# Exploring a minibinder's interface with an archaeal Sm protein

The target is an Sm domain-containing protein from the Asgard group.

Target sequence: MPANPNREFLLELSGLVNKRVKISLNNENIYTGVMRGVQDNSLNVVLADANCGDESYFRVFITGSNIVEITLAEEPFDLSGLASELSQMFQPQNVKIIEEAAIIQVFDRFTVSEDGVKGSGPISERIQKIYDKYKAEKE

Starting binder: SREREMLVELLGDYVEEFKDLIEPEVIEGARNLKHAPIEVQRQAISIFQEYPGDPPRLDEALREFVREHN

All the structures and binding effects described here, however plausible, come from computation and have not been measured.

## Helices 1 and 3 along the target's Q91 and F107

Q: What does L7I do to the binder's helix 1, where L7 rests against the target's Q91?

A: The mutant underperforms the starting design in silico. I7 finds no lasting contact, and the binder's E3, E9 and L10 each lose one. Isoleucine branches closer to the backbone than leucine, which may spoil the fit along this stretch.

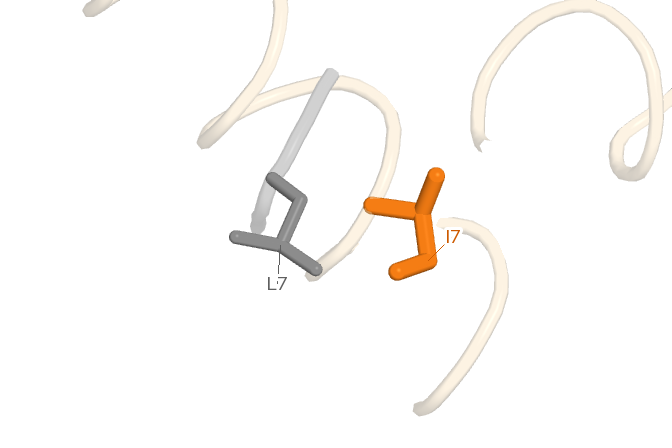
L7I, with no target residue near enough to draw; close-ups show old side chains in gray, new ones in orange and target residues in blue. Here and below, any dashes link polar atoms that lie close in one sampled model; the description keeps to bonds found in a majority of the models.

Q: How do Y14F and Q49N fare together? In helix 1, Y14 lies against the target's F107, while Q49 in helix 3 hydrogen bonds to the target's Q91.

A: The modelled interaction gets much weaker, and no reliable binding mode emerges. The shorter asparagine may fall short of Q91, but its effect cannot be separated from the loss of tyrosine's hydroxyl.

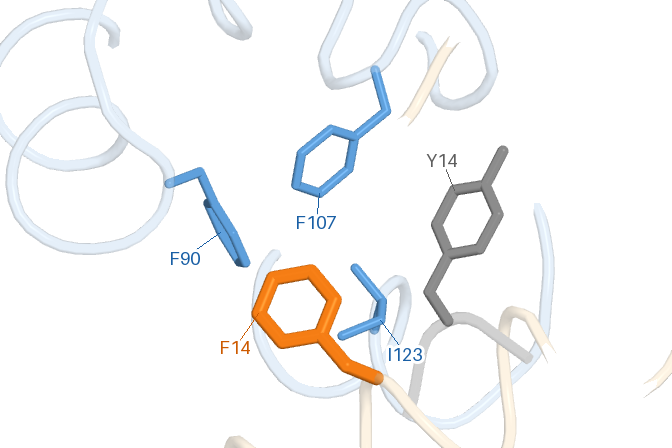
Y14F beside the target's F90, F107 and I123.

Q: F48, in helix 3, also leans on the target's F107. What happens with F48N?

A: This substitution is computed to be strongly unfavorable, leaving the binder's placement uncertain. A small polar amide is probably a poor substitute for a ring next to the target's aromatic surface.

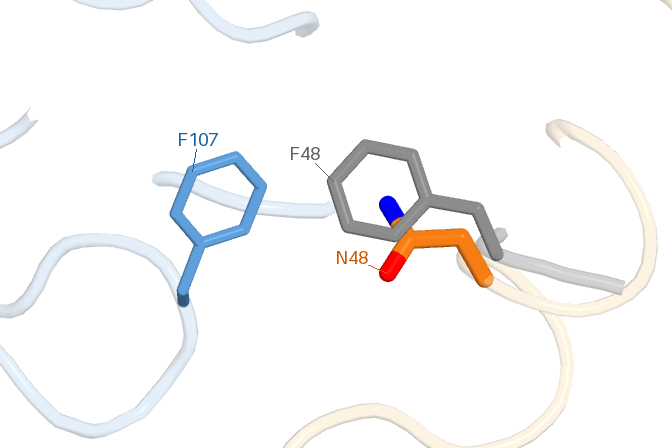
F48N near the target's F107, overlaid on the earlier pose.

Q: What about F18Y with F48L? F18 in helix 1 meets the target's R109 and F110, and F48 meets its F107.

A: The pair scores far below the starting design and yields no convincing complex. An added hydroxyl at 18 or a missing ring at 48 could each disturb the packing.

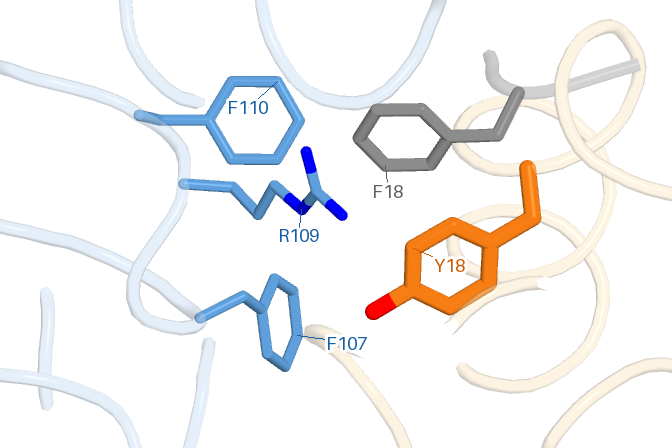
F18Y overlaid on the earlier pose, with the target's F107, R109 and F110.

## The loop after helix 3 and its surroundings

Q: The binder's loop residue P52 touches the target's F107. How does P52F compare?

A: It outperforms the starting design in silico and becomes the best design so far. F52 reaches the target's F107, F110 and I123, so the larger ring likely covers nonpolar surface that proline leaves open.

The binder also shifts. Its E17 gains a salt bridge to the target's R109, and its Q49 now meets F107 and hydrogen bonds to the backbone of M89. The binder's E3 and L7 let go of the target's Q91, and E9 no longer nestles against R126.

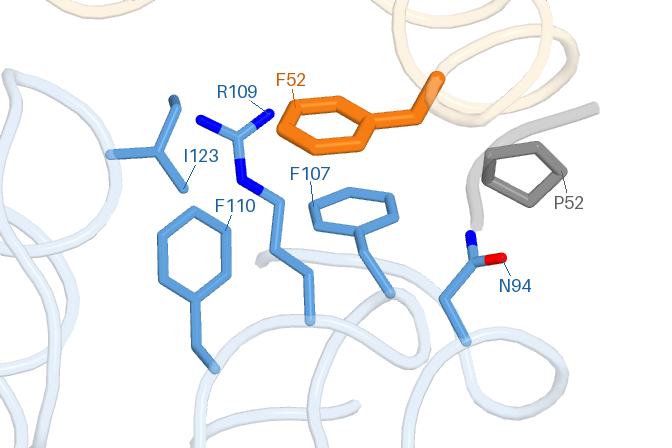
P52F among the target's F107, R109, F110 and I123.

Q: Next door, G53 has no persistent target contact in this shifted pose. What does G53R bring?

A: The modelled interaction gets stronger, and the substitution joins P52F in the best design so far. R53 forms a salt bridge with the target's D108, hydrogen bonds to N94 and lies along F107, although the binder's Y14 loses touch with F107. Arginine seems suited here because its long stem can cover a ring while its charged tip reaches polar partners.

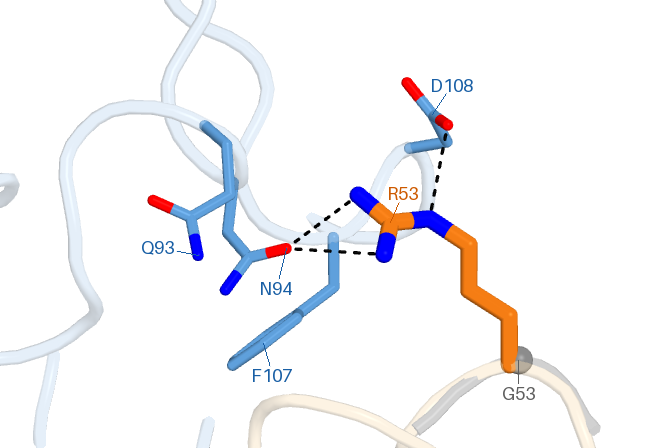
G53R with the target's N94, F107 and D108.

Q: What follows from combining E16T and R53V? E16 in helix 1 sits against the target's P122, and R53 engages its N94, F107 and D108.

A: The mutant scores below the best design so far. T16 still meets P122, whereas V53 only grazes F107. The missing salt bridge and hydrogen bond are a likely cause, though threonine's lower helix propensity could contribute.

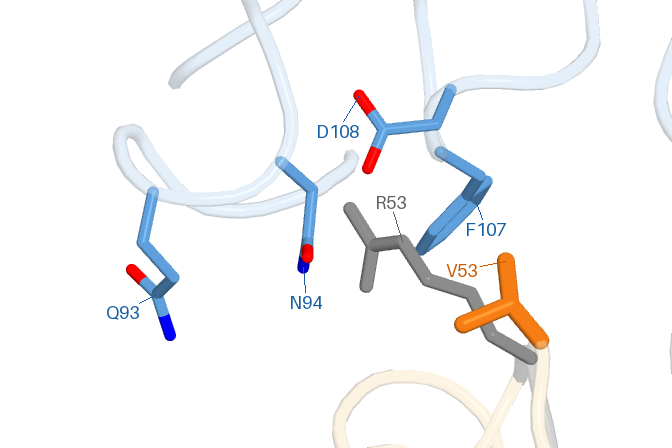
R53V near the target's N94, F107 and D108.

Q: Q41 in helix 3 makes no regular contact with the target. Does Q41I matter?

A: The computed result is essentially unchanged, and Q41 stays. Isoleucine is no more engaged than glutamine, so its nonpolar surface apparently has no target partner.

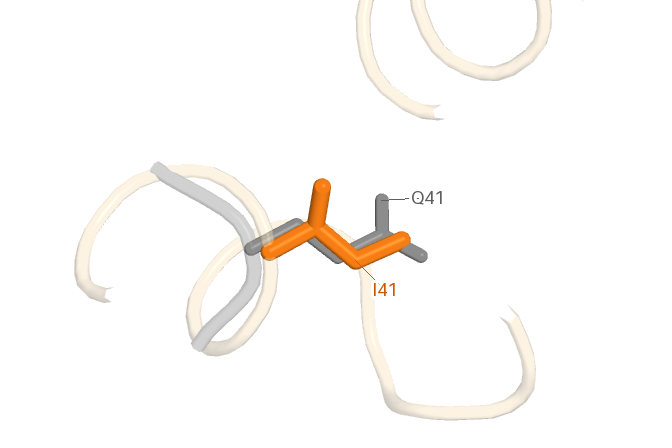
Q41I, with no target residue within drawing distance.

## Helices 1 and 3 facing the target's I123 and F90

Q: E17 in helix 1 forms a salt bridge with the target's R109, touches P122 and I123, and hydrogen bonds to the I123 backbone. What is the effect of E17D?

A: The modelled interaction gets far weaker. D17 keeps the P122 and I123 contacts and adds the target's F110 and G121, but a backbone hydrogen bond replaces the salt bridge to R109. Elsewhere, the binder's Y14 and F18 gain contacts, while E9 loses its salt bridge to the target's R126 and L10 and Q49 lose some packing. Aspartate has the same charge with one carbon less, so reach appears to matter.

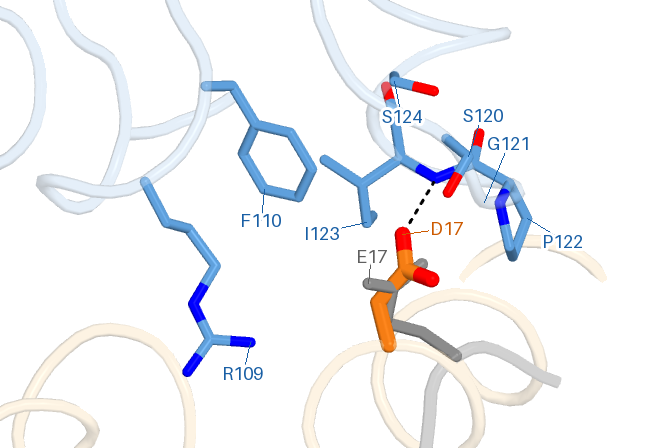
E17D with the target's R109, F110, P122 and I123.

Q: The binder's Q49 lies against the target's F90 and F107 and hydrogen bonds to the M89 backbone. How does Q49W fare?

A: It underperforms badly in silico, with no dependable placement on the target. Tryptophan's rigid double ring may be too bulky for this space.

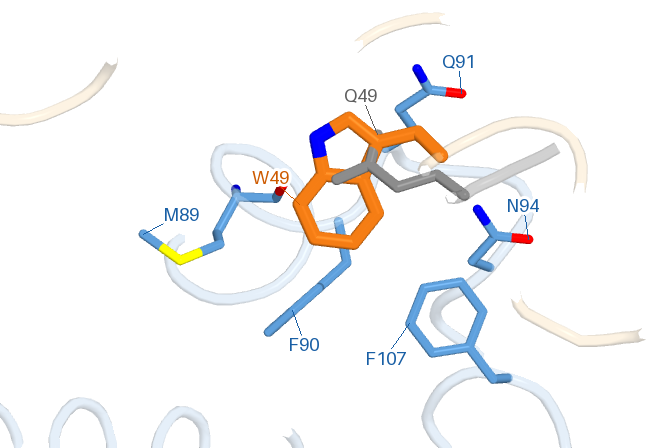
Q49W overlaid on the earlier pose, near the target's M89, F90 and F107.

Q: And E17P, at the binder position that links the target's R109, P122 and I123?

A: Proline is computed to be highly unfavorable, and the complex cannot be modelled with confidence. It removes the charge and the backbone amide hydrogen, probably costing the salt bridge and distorting helix 1.

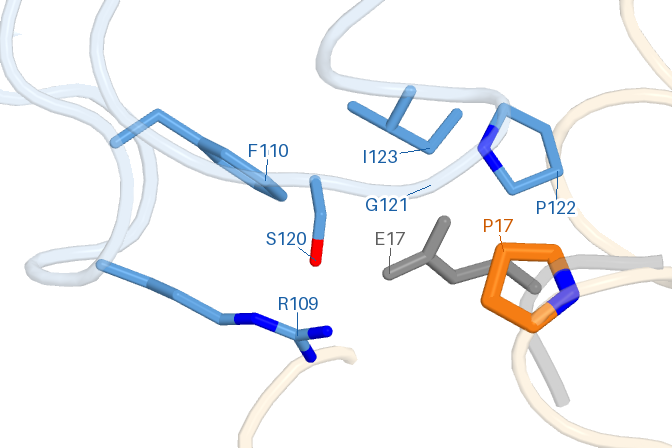
E17P overlaid on the earlier pose, beside the target's R109, P122 and I123.

Q: What does Q49V do where the binder's glutamine meets the target's M89, F90 and F107?

A: This mutant scores far below the best design so far. V49 touches the target's Q91 and F107 but loses F90 and the hydrogen bond to M89. A short, branched side chain seems unable to span the site.

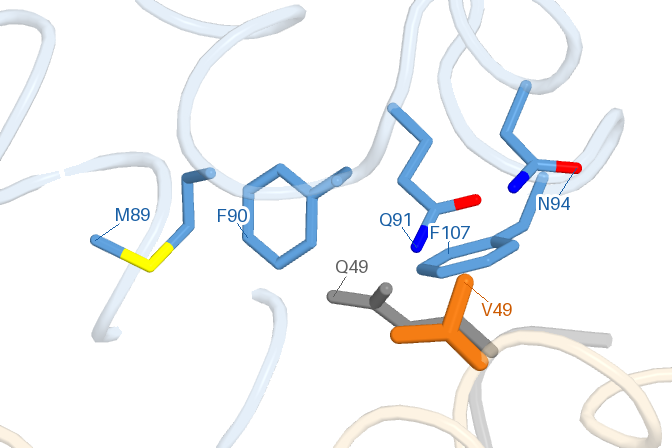
Q49V with the target's M89, F90, Q91 and F107.

Q: How do D13T and E17L behave together in helix 1? D13 forms a salt bridge with the target's R126 and E17 with its R109. Both touch P122, and E17 also holds I123.

A: The modelled interaction gets much weaker, and no trustworthy arrangement is found. Both target arginines lose an acidic partner, a plausible explanation, though the share of each substitution is unknown.

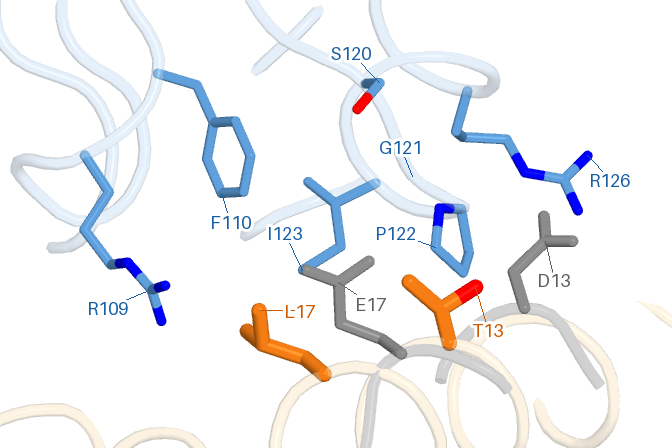
D13T and E17L near the target's R109, P122, I123 and R126.

Q: The binder's Y14 now rests on the target's I123. What happens with Y14P?

A: The substitution is computed to be very unfavorable, leaving the binding mode unresolved. Proline takes away the aromatic ring and likely kinks helix 1 in the middle of its binding face.

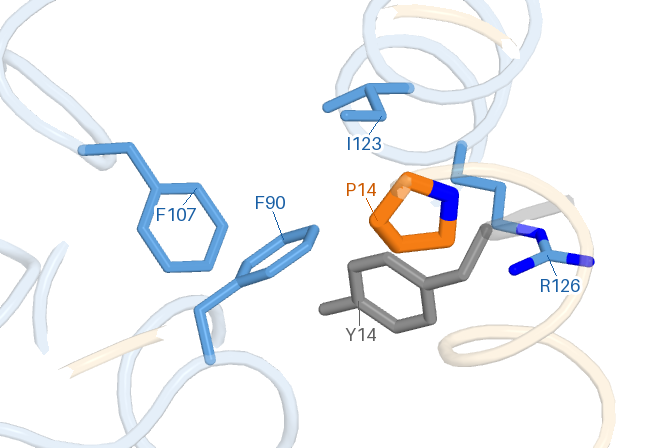
Y14P near the target's F90, F107 and I123.

Q: What about S46H with R53V? S46 in helix 3 has no stable target contact, while R53 in the loop engages the target's N94, F107 and D108.

A: The combination underperforms in silico. H46 merely brushes the target's Q91, and V53 makes only faint contact with F107. Both mutants containing R53V fall behind, which suggests that the arginine matters, although valine is never tested alone.

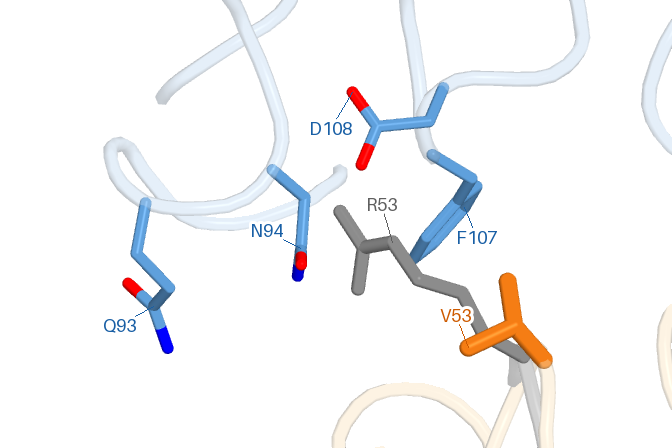
R53V beside the target's N94, F107 and D108.

Q: How does Y14F pair with Q49M? The binder's Y14 touches the target's I123, and its Q49 meets F90, F107 and the M89 backbone.

A: The modelled interaction gets stronger, and both substitutions enter the best design so far. F14 contacts the target's F90, F107 and I123. M49 gives up the hydrogen bond but lies against the target's F90, Q91 and F107.

Together they plausibly make a better nonpolar seal, with methionine offering the length that asparagine and valine lack, without tryptophan's bulk. Neither can take sole credit. Y14F also appears in the much poorer Q49N mutant, where both its partner and the binder's loop differ.

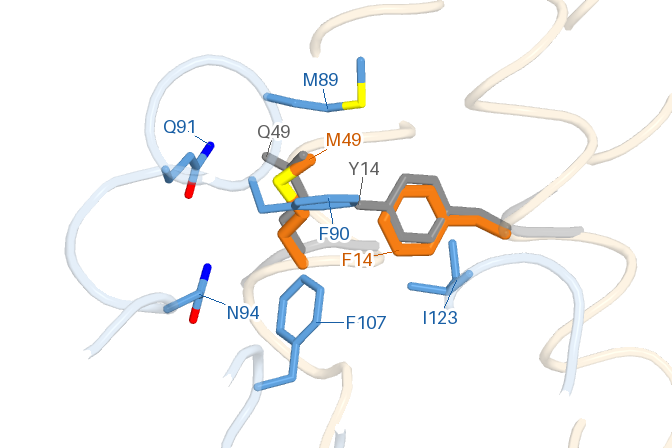
Y14F and Q49M with the target's F90, Q91, F107 and I123.

## Helices 1 and 4 away from the contact surface

Q: Neither L21 in helix 1 nor H69 in helix 4 keeps contact with the target. What do L21Q and H69N change?

A: The mutant scores about level with the best design so far and is not carried forward. Both new amides stay clear of the target, which probably explains the indifference.

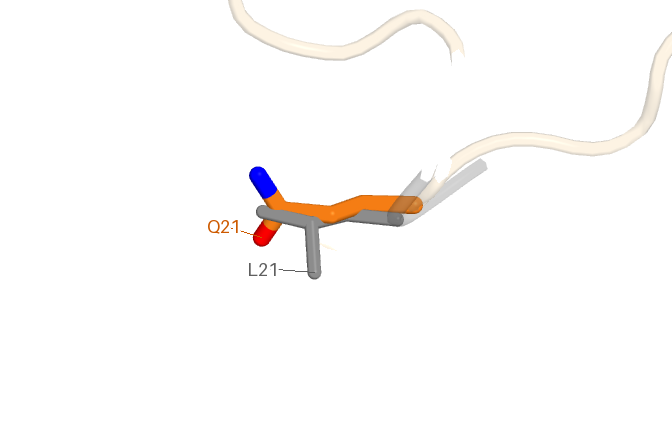
L21Q, with no target residue close enough to show.

Q: R57 in helix 4 also lacks a consistent target partner. What comes of R57G?

A: The modelled interaction is about as strong as before, so R57 is retained. G57 has no partner either. The binder's F52 loses contact with the target's R109 and I123, and the contacts do not explain why this makes so little difference.

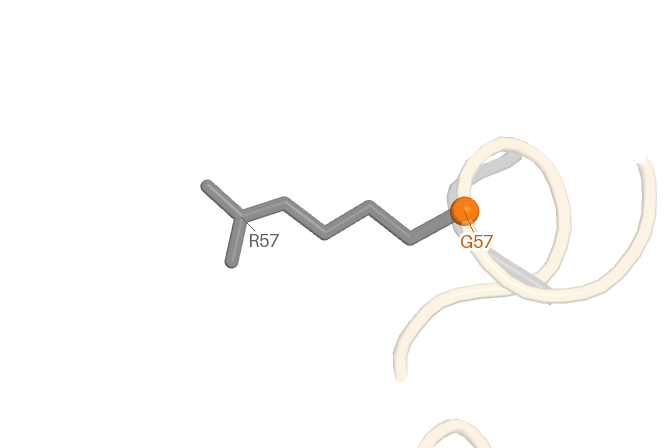
R57G, with no target residue in drawing range.

## What this target wants from a binder

The best design overall carries Y14F, Q49M, P52F and G53R. It scores far above the starting design, and its interface is predicted with confidence.

Final binder: SREREMLVELLGDFVEEFKDLIEPEVIEGARNLKHAPIEVQRQAISIFMEYFRDPPRLDEALREFVREHN

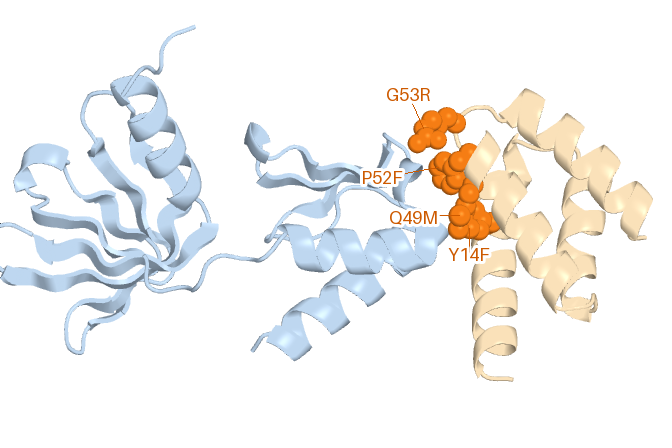
The final complex, with the target in pale blue, the binder in pale orange and side chains that differ from the start as orange spheres.

The predictions favor a nonpolar center over the target's F90, F107, F110 and I123. The binder covers it with phenylalanines at 14 and 52 and a long, flexible methionine at 49, while its M6 and L10 rest on the target's M89.

Around that center, they favor complementary charges with enough reach. The binder's E9 and D13 pair with the target's R126, and its R53 with D108 and N94. The binder's E17 bridges to the target's R109 and the I123 backbone, and every replacement tried there belongs to a much poorer mutant.

The modelling argues against proline at binder positions 14 and 17, short or very bulky side chains at 49, and removing the charges that face the target. On the starting design, it also prefers keeping L7 and F48. The substitutions tried away from the target, at 21, 41, 57 and 69, offer no clear predicted gain.